Designing a minibinder against a Patescibacteria four-helix bundle

A glutamate wedged between a cysteine and a pair of valines puts a negative charge into an otherwise rather greasy stretch of helix. It belongs to our target, a four-helix bundle protein from the Patescibacteria group.

Target sequence: MAQKFRFRNFKVYNDAIDFRSKIKELVRKYFPKEEQYILVDQIIRAVNSIILNIAEGSDRGTDKDFALFLNRAHTSLCEVVSCLDIALSDGYISQSIYDEYVIKSTNLSDQITAFRRKLLTSPQK

Starting binder, 81 residues: QPFLSPEELELLRRNRRLYFLFLSFIRLLRRTGLGFDFINSPNREELYREFRRHYPGDRPSEETFERIYQIFYNMFRRFMR

Predicted complex (target, then binder):
């Protein structure tokens, strides 16, 4: 039988959920209050969008449509990374913390890219 | 090393309007899915029209939009490597 909500079994989906939890903790600990409606709002919306695009894309009727949603997820990940760059530059987070989150971002990027490539090179249903 | 260059970061730090426009541009790409298509088939005039349509109160000049586009393009290429 086909499994309902199949995205729950994707490594990339579960890693994106964990990443969101880490981003929320990062923001709570280190981002200043004046950023609450600017940088904080931006990074939280972006990380949420990664997760939601993976989930929605998995339910599309074609692999081409799924790949489009994975493209949106990856653009949202770029947005998270740009927010991390800004946070480092403004001194909100240390280089060590930044490096940790860049590693996580790169891992998600590799997974999204590989998944999208597989969808576009496999026979479509 | 940050994916935005030191020059790009300083520009965004000094210019709050440019910073908001840059974030708005990324948000547009996220909503439309144009990020990868942007690299493969860049139609800057169409992208500029879409930006102005979604953010009519901001109305960046074509020159300002080109600066934002170039910042994102450079960052995107660095991140994808």
């Amino acid at each position: 039988m086909a499994q309902k909500f199949r995205f729950r079994n994707f490594k990339v989906y579960n890693d994106a959920i964990d990443f969101r939890s880490k981003i929320k903790e990062l923001v709570r600990k280190y981002f200043p209050k004046e950023e609450q409606y600017i940088l904080v709002d931006q990074i939280i919306r972006a990380v949420n969008s990664i997760i939601l695009n993976i989930a929605e894309g998995s339910d599309r009727g074609t692999d081409k449509d799924f790949a489009l949603f994975l493209n949106r997820a990856h653009t949202s990940l770029c947005e998270v990374v740009s927010c991390l760059d800004i946070a480092l530059s403004d001194g909100y987070i240390s280089q060590s913390i930044y490096d940790e989150y860049v590693i996580k971002s790169t891992n998600l990027s590799d997974q999204i890219t590989a998944f999208r490539r597989k969808l576009l090179t496999s026979p479509q249903k | 090393q940050p994916f935005l260059s030191p020059e790009e970061l300083e520009l965004l730090r000094r210019n709050r309007r440019l910073y908001f426009l840059f974030l708005s541009f990324i948000r547009l790409l996220r909503r439309t899915g144009l990020g990868f298509d942007f690299i493969n088939s860049p139609n800057r005039e169409e992208l500029y029209r879409e930006f102005r349509r979604h953010y009519p109160g901001d109305r960046p000049s074509e020159e300002t939009f080109e600066r934002i586009y170039q910042i994102f393009y450079n960052m995107f290429r660095r991140f994808m490597r």

Every structure and effect below comes from comparing computed models of the complex, and nothing is measured. Each variant is judged against the parent, meaning the best design so far. Mutations are always in the binder, and target residues are labelled as such.

1. F3->V. F3 sits in the N-terminal loop, and its contacts are unknown because the starting binder has no reliable docking position. Adding this mutation should make binding much tighter, and it becomes the parent. V3 rests on target V81 and S82, and its backbone hydrogen-bonds to target D85. A compact side chain plausibly lets the loop lie close to the helix.

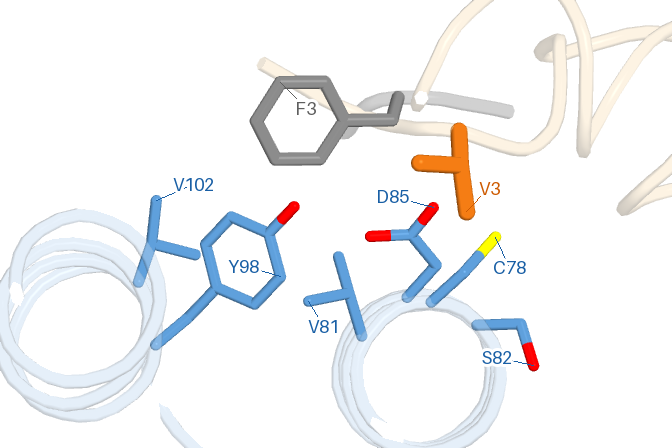
F3->V near target V81, S82 and D85, with the old side chain gray, the new one orange and the target blue. Only one of the repeated predictions is pictured each time, with dashes for its possible hydrogen bonds; some don't hold up in repeat predictions, and the text doesn't count them.

2. Q1->E + E8->D + F36->L. Q1 grazes target Y98 and V102, E8 in helix 1 has no lasting partner, and F36 in helix 3 leans on target N71. The prediction is a far worse binder. No convincing pose forms, and this variant alone cannot tell us which mutation is responsible.

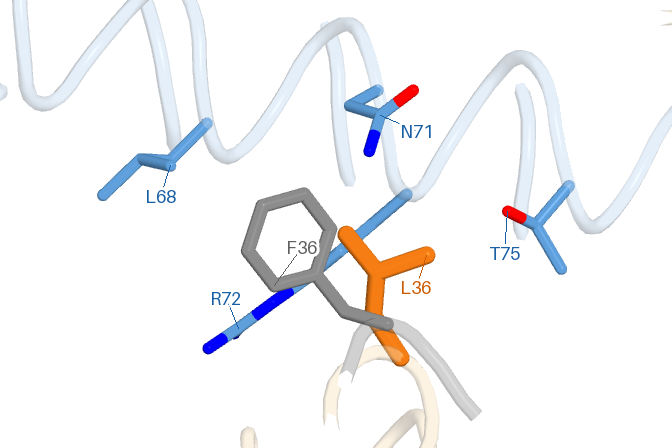
F36->L with target L68, N71, R72 and T75.

3. R16->Y + L23->E + R30->I, all in helix 2. R16 skims target E34, E35 and I38, and L23 contacts target I38 and Q42. R30 lies against target R45 and A46 and forms a salt bridge with target E79. Following these mutations, the complex shows severely impaired predicted binding. Docking becomes uncertain, perhaps because a charge replaces a nonpolar contact while the salt bridge disappears.

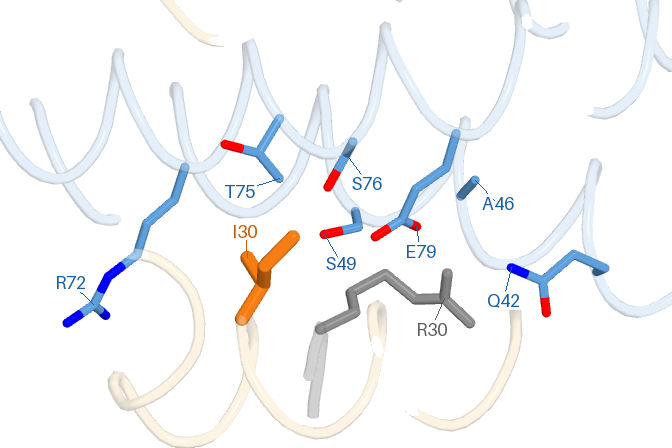
R30->I with target Q42, A46 and E79.

4. R16->A + L23->V + F76->W. R16 and L23 sit by target I38 as before, while F76 in helix 5 contacts target T75 and C78. This set should weaken binding greatly. The model cannot place the binder reliably. Valine may be too short or tryptophan too bulky, but neither is tested separately.

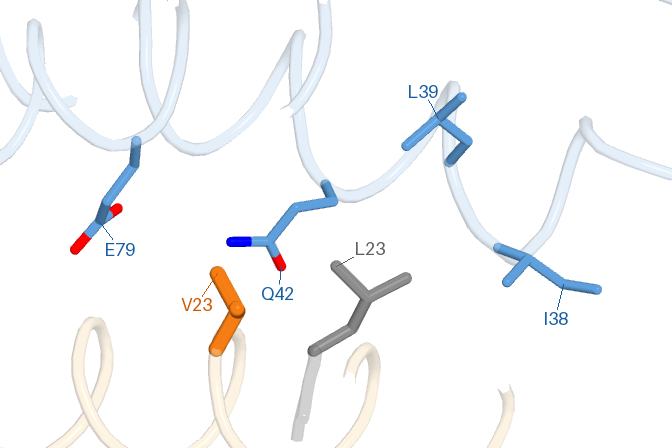
L23->V with target I38, L39 and Q42.

5. Y19->M + R30->W + M75->Q. Y19 in helix 2 hydrogen-bonds to target E35 and rests on target I38 and I86. R30 pairs with target E79, and M75 in helix 5 touches target C78. The models point to a worse binder. The pose shifts: M19 only brushes target I86, W30 lies on target R72 and T75, and Q75 stays on target C78. Binder R16 and R27 gain salt bridges to target D90 and E79 respectively, but V3 loses its hold, which may outweigh them.

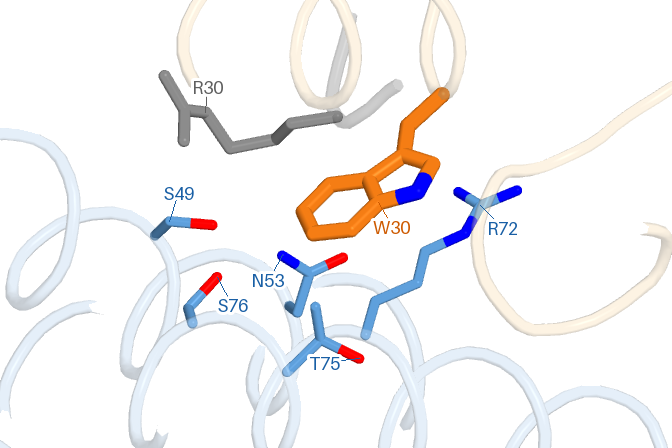
R30->W with target R72, T75 and S76.

6. F36->L alone, replacing the ring that leans on target N71. With this mutation, modelled binding is badly impaired. No dependable pose remains, so this parent seems to need the ring, and its loss could account for variant 2.

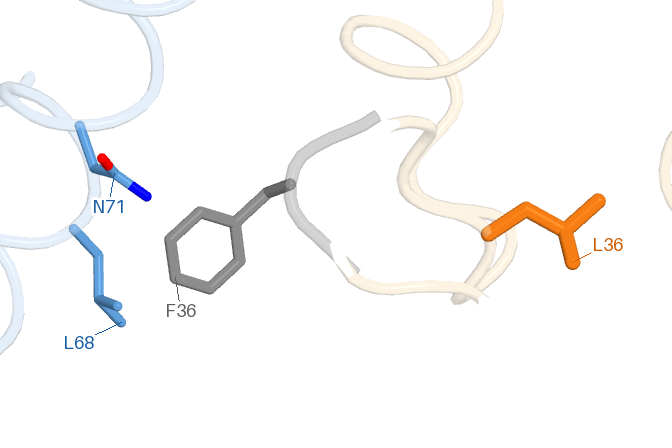
F36->L beside target L68 and N71.

7. Y19->M + R30->Y + F36->Q. The old residues engage target E35, E79 and N71, respectively. Together these should make binding far weaker. The binder has no clear placement, possibly because a hydrogen bond, a salt bridge and an aromatic contact all go at once.

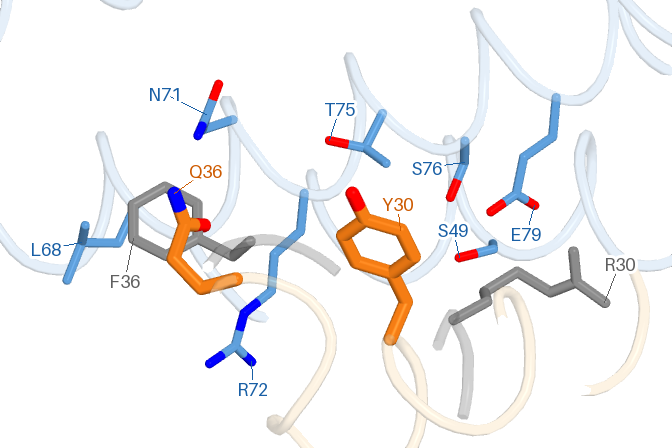
R30->Y + F36->Q with target N71, R72 and E79.

8. L9->Y + L23->M + M80->L. L9 in helix 1 nestles against target D85, I86 and S89. L23 contacts target I38 and Q42, and M80 in helix 5 contacts target H74. This is predicted to be a much poorer binder. Docking is unresolved. Tyrosine might crowd the space that L9 fills, although the other mutations could contribute.

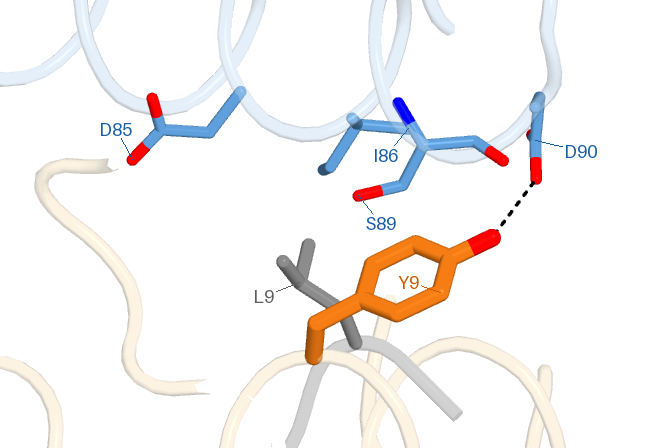
L9->Y with target D85, I86 and S89.

9. P2->S + Y19->R. P2 lightly touches target D85 and Y98, and Y19 spans target E35, I38 and I86. After this pair, computed binding drops steeply. There is no trustworthy pose, and the old contacts do not reveal which change matters.

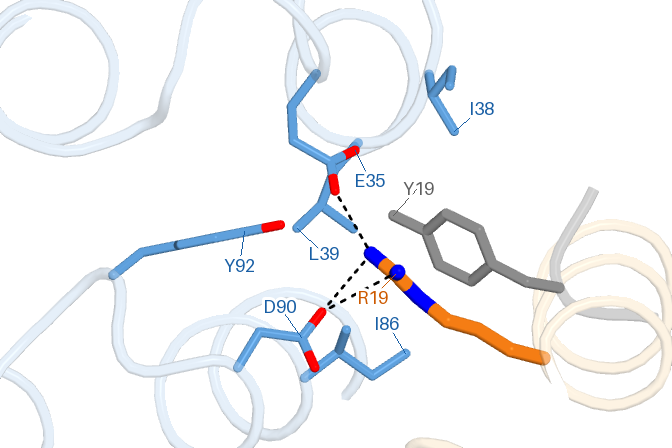
Y19->R with target E35, I38, I86 and D90.

10. Y19->R + D37->Y + M75->F. Y19 has the same partners, D37 in helix 3 has no steady one, and M75 touches target C78. Adding these should tighten binding, and all three carry forward. R19 forms salt bridges with target E35 and D90, F75 spreads over target C78, V81 and S82, and Y37 makes no stable contact. Binder P2 settles onto target D85 and L88, while V3 and L4 give up some packing. Charge pairing and broader nonpolar coverage may both help, but variant 9 shows that R19 is no guarantee.

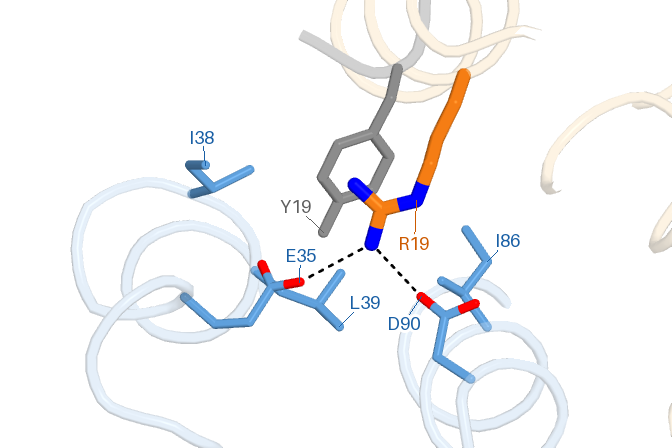
Y19->R among target E35, I86 and D90.

11. P2->S alone. The proline now rests on target D85 and L88. The prediction is a worse binder. S2 keeps target D85 but loses L88, and small gains elsewhere apparently fail to compensate. In this parent, proline's nonpolar ring or its stiffness may be useful.

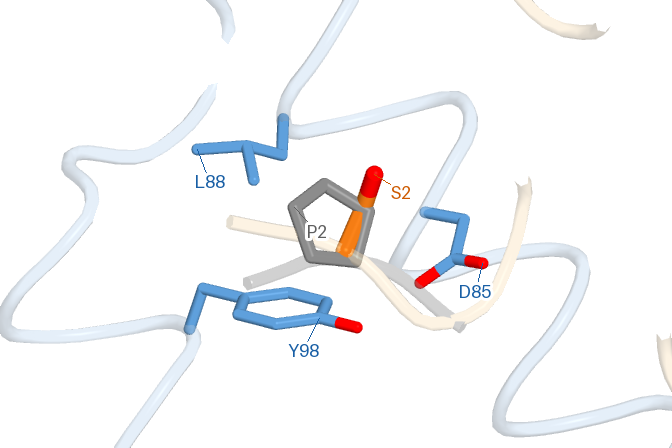
P2->S with target D85, L88 and Y98.

12. V3->L. The V3 backbone hydrogen-bonds to target D85 and Y98. Following this small change, the complex shows sharply impaired predicted binding. L3 reaches target V81 and keeps the D85 bond, but loses the one to Y98. Since phenylalanine also fares poorly here, anything larger than valine may displace the backbone.

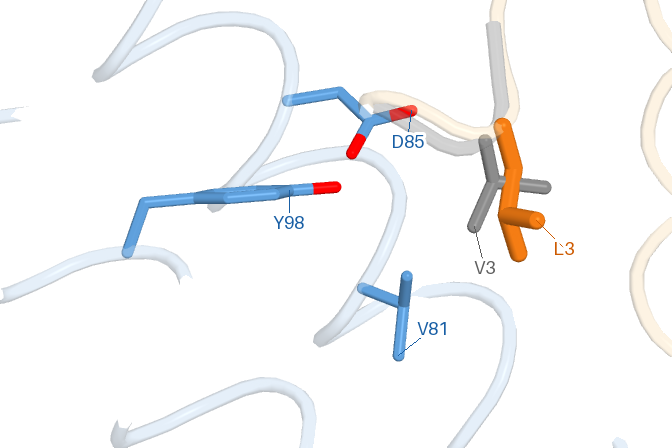
V3->L with target V81, D85 and Y98.

13. Q1->E. Q1 makes glancing contact with target Q95, Y98 and D99. This mutation should weaken binding. E1 touches the same residues just as lightly, so the contacts explain little, though repulsion from target D99 is possible.

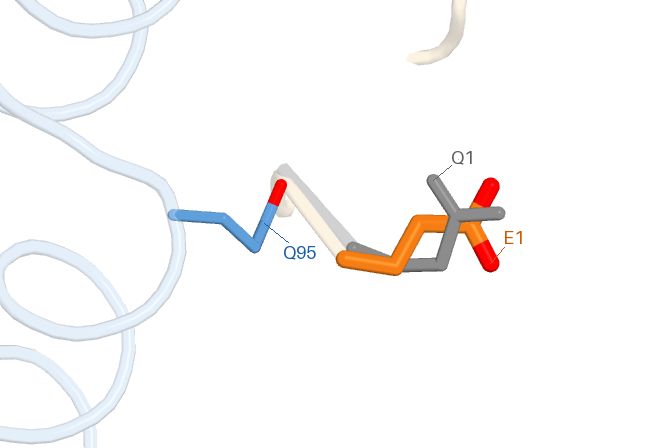
Q1->E beside target Q95.

14. Q1->E + F36->L. Q1 is as just described, and F36 still leans on target N71. The models suggest a far worse binder. The pose is lost, which goes beyond the effect of Q1->E alone and suggests that this parent also relies on F36.

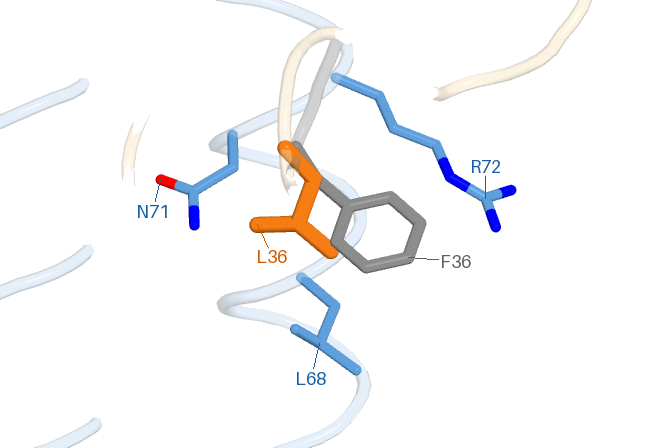
F36->L with target L68, N71 and R72.

15. L23->F + F36->L. L23 contacts target L39, Q42 and I86, with a backbone hydrogen bond to Q42, and F36 contacts target N71. With this pair, modelled binding improves, giving a new parent. F23 covers target Q42, E79, S82, C83 and I86, while L36 reaches target N71, H74, T113 and R116. Binder R19 trades its salt bridges for packing on target I86. Given the earlier results with L36, the larger ring at 23 may seat the binder in a way that suits leucine, but L23->F is never tested alone.

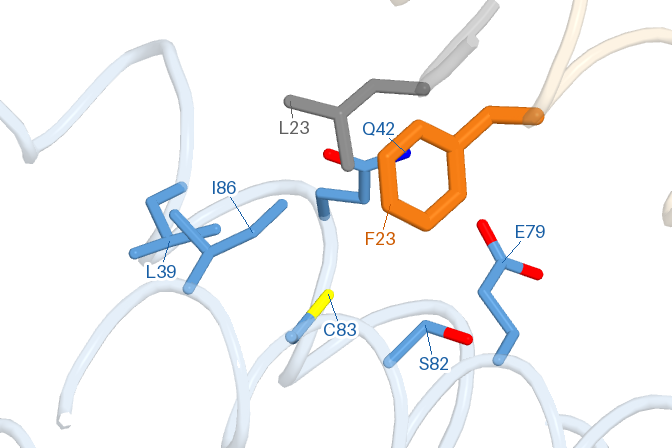
L23->F with target Q42, E79, S82, C83 and I86.

16. L4->I + F22->Y. L4, in the N-terminal loop, packs against target D85 and bonds to it through the backbone. F22 in helix 2 just reaches target S82. Adding these should make binding tighter, and both are kept. I4 retains its hold and adds target S82, while Y22 packs on and hydrogen-bonds to that serine. Binder F79 also picks up target L77, though F75 leaves S82. A hydroxyl partner suits serine, but the credit cannot be divided.

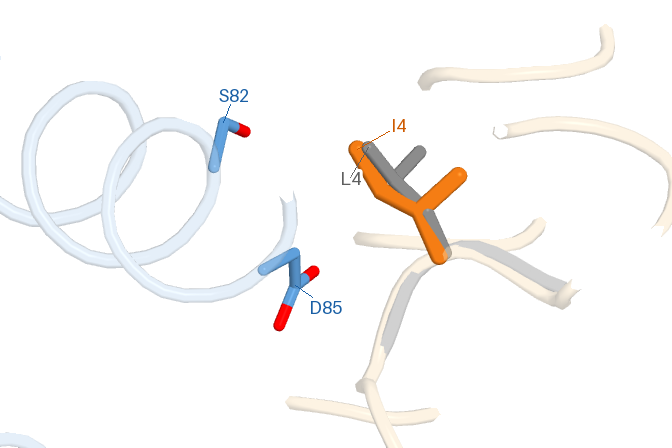
L4->I with target S82 and D85.

17. Q1->E + P2->S + F76->M. Q1 grazes target Q95 and Y98, P2 rests on target D85 and L88, and F76 on target C78. The prediction is a better binder, and it becomes the parent. The E1 backbone bonds to target Q95, S2 keeps target D85, and M76 only brushes target H74 and C78. Binder R31 and G35 gain backbone hydrogen bonds to target R72 and N71, respectively. The first two mutations each hurt an earlier parent, so their effects seem to depend on context. The slimmer methionine may allow a closer fit.

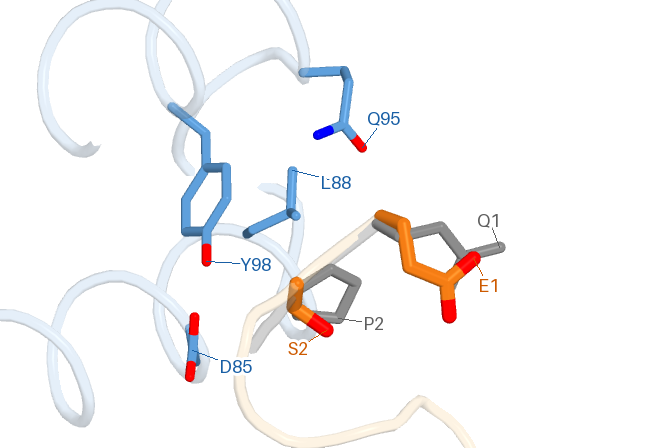
Q1->E + P2->S with target D85, L88, Q95 and Y98.

18. R31->D. R31 in helix 2 makes a backbone hydrogen bond to target R72. Following this charge reversal, predicted binding is essentially unchanged, and the parent stays. D31 keeps the bond, as a main-chain interaction allows. Binder R30 loses its polar links to target R72, S76 and E79, and the contacts do not explain why that costs so little.

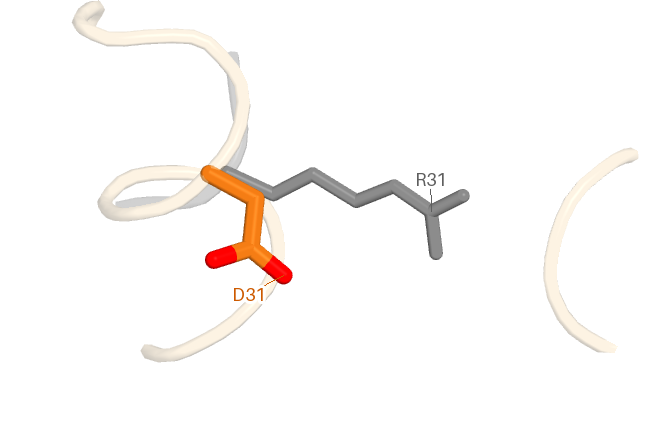
R31->D, with no target residue near enough to draw.

19. R13->K + R31->D + E66->D. R13 in helix 1 skims target D90, R31 bonds to target R72, and E66 in helix 5 has no regular partner. These should leave binding about the same, so the parent is retained. K13 forms a salt bridge with target D90 and a hydrogen bond to the target S89 backbone. D31 now only grazes target R72, D66 remains free, and R30 again loses its polar links. Gains and losses may cancel.

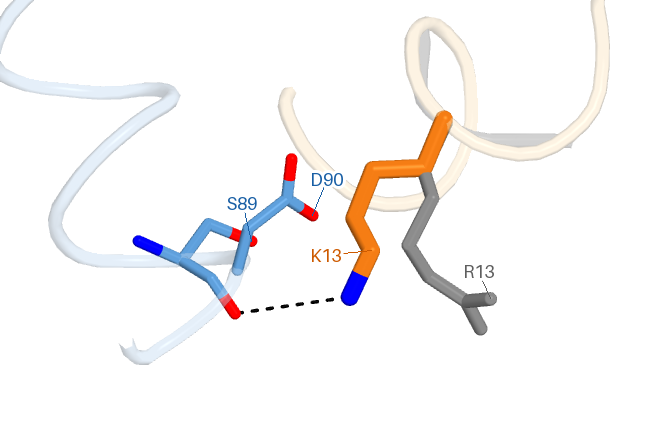
R13->K with target S89 and D90.

The best design overall is variant 17, predicted to bind far better than the start and with a confidently modelled interface.

Final binder: ESVISPEELELLRRNRRLRFLYFSFIRLLRRTGLGLYFINSPNREELYREFRRHYPGDRPSEETFERIYQIFYNFMRRFMR

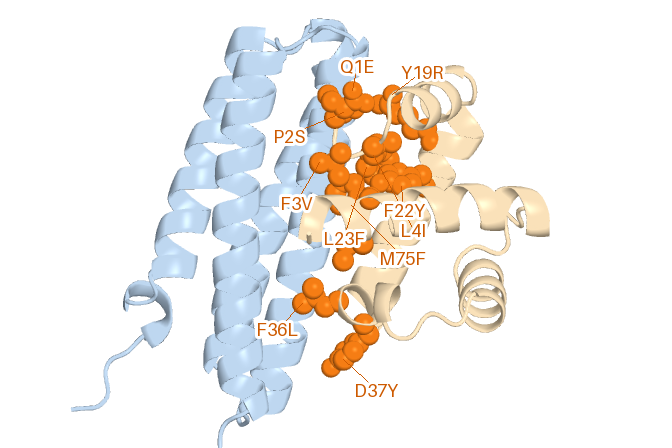
The final complex, with the target pale blue, the binder pale orange and side chains that differ from the start as orange spheres.

So what does this target want? The predictions favor an N-terminal loop whose backbone bonds to target D85 and Y98, with compact valine at binder position 3 and isoleucine at 4. They favor nonpolar coverage of target C78, V81, C83 and I86, supplied by binder L9, F23, F75 and F79, along with a tyrosine at 22 for target S82. Binder R27 and R30 complement target E79, although the R30 bridge appears dispensable late on. The binder backbone from 30 to 36 holds target N71 and R72.

The models argue against a larger side chain at 3, and against removing the ring at 36 while 23 is still leucine. Other replacements at 9, 23 and 30 appear only in losing combinations, so treat them with caution. Extra salt bridges do not assure better predicted binding, and a mutation that fails in one parent can belong to an improvement in another.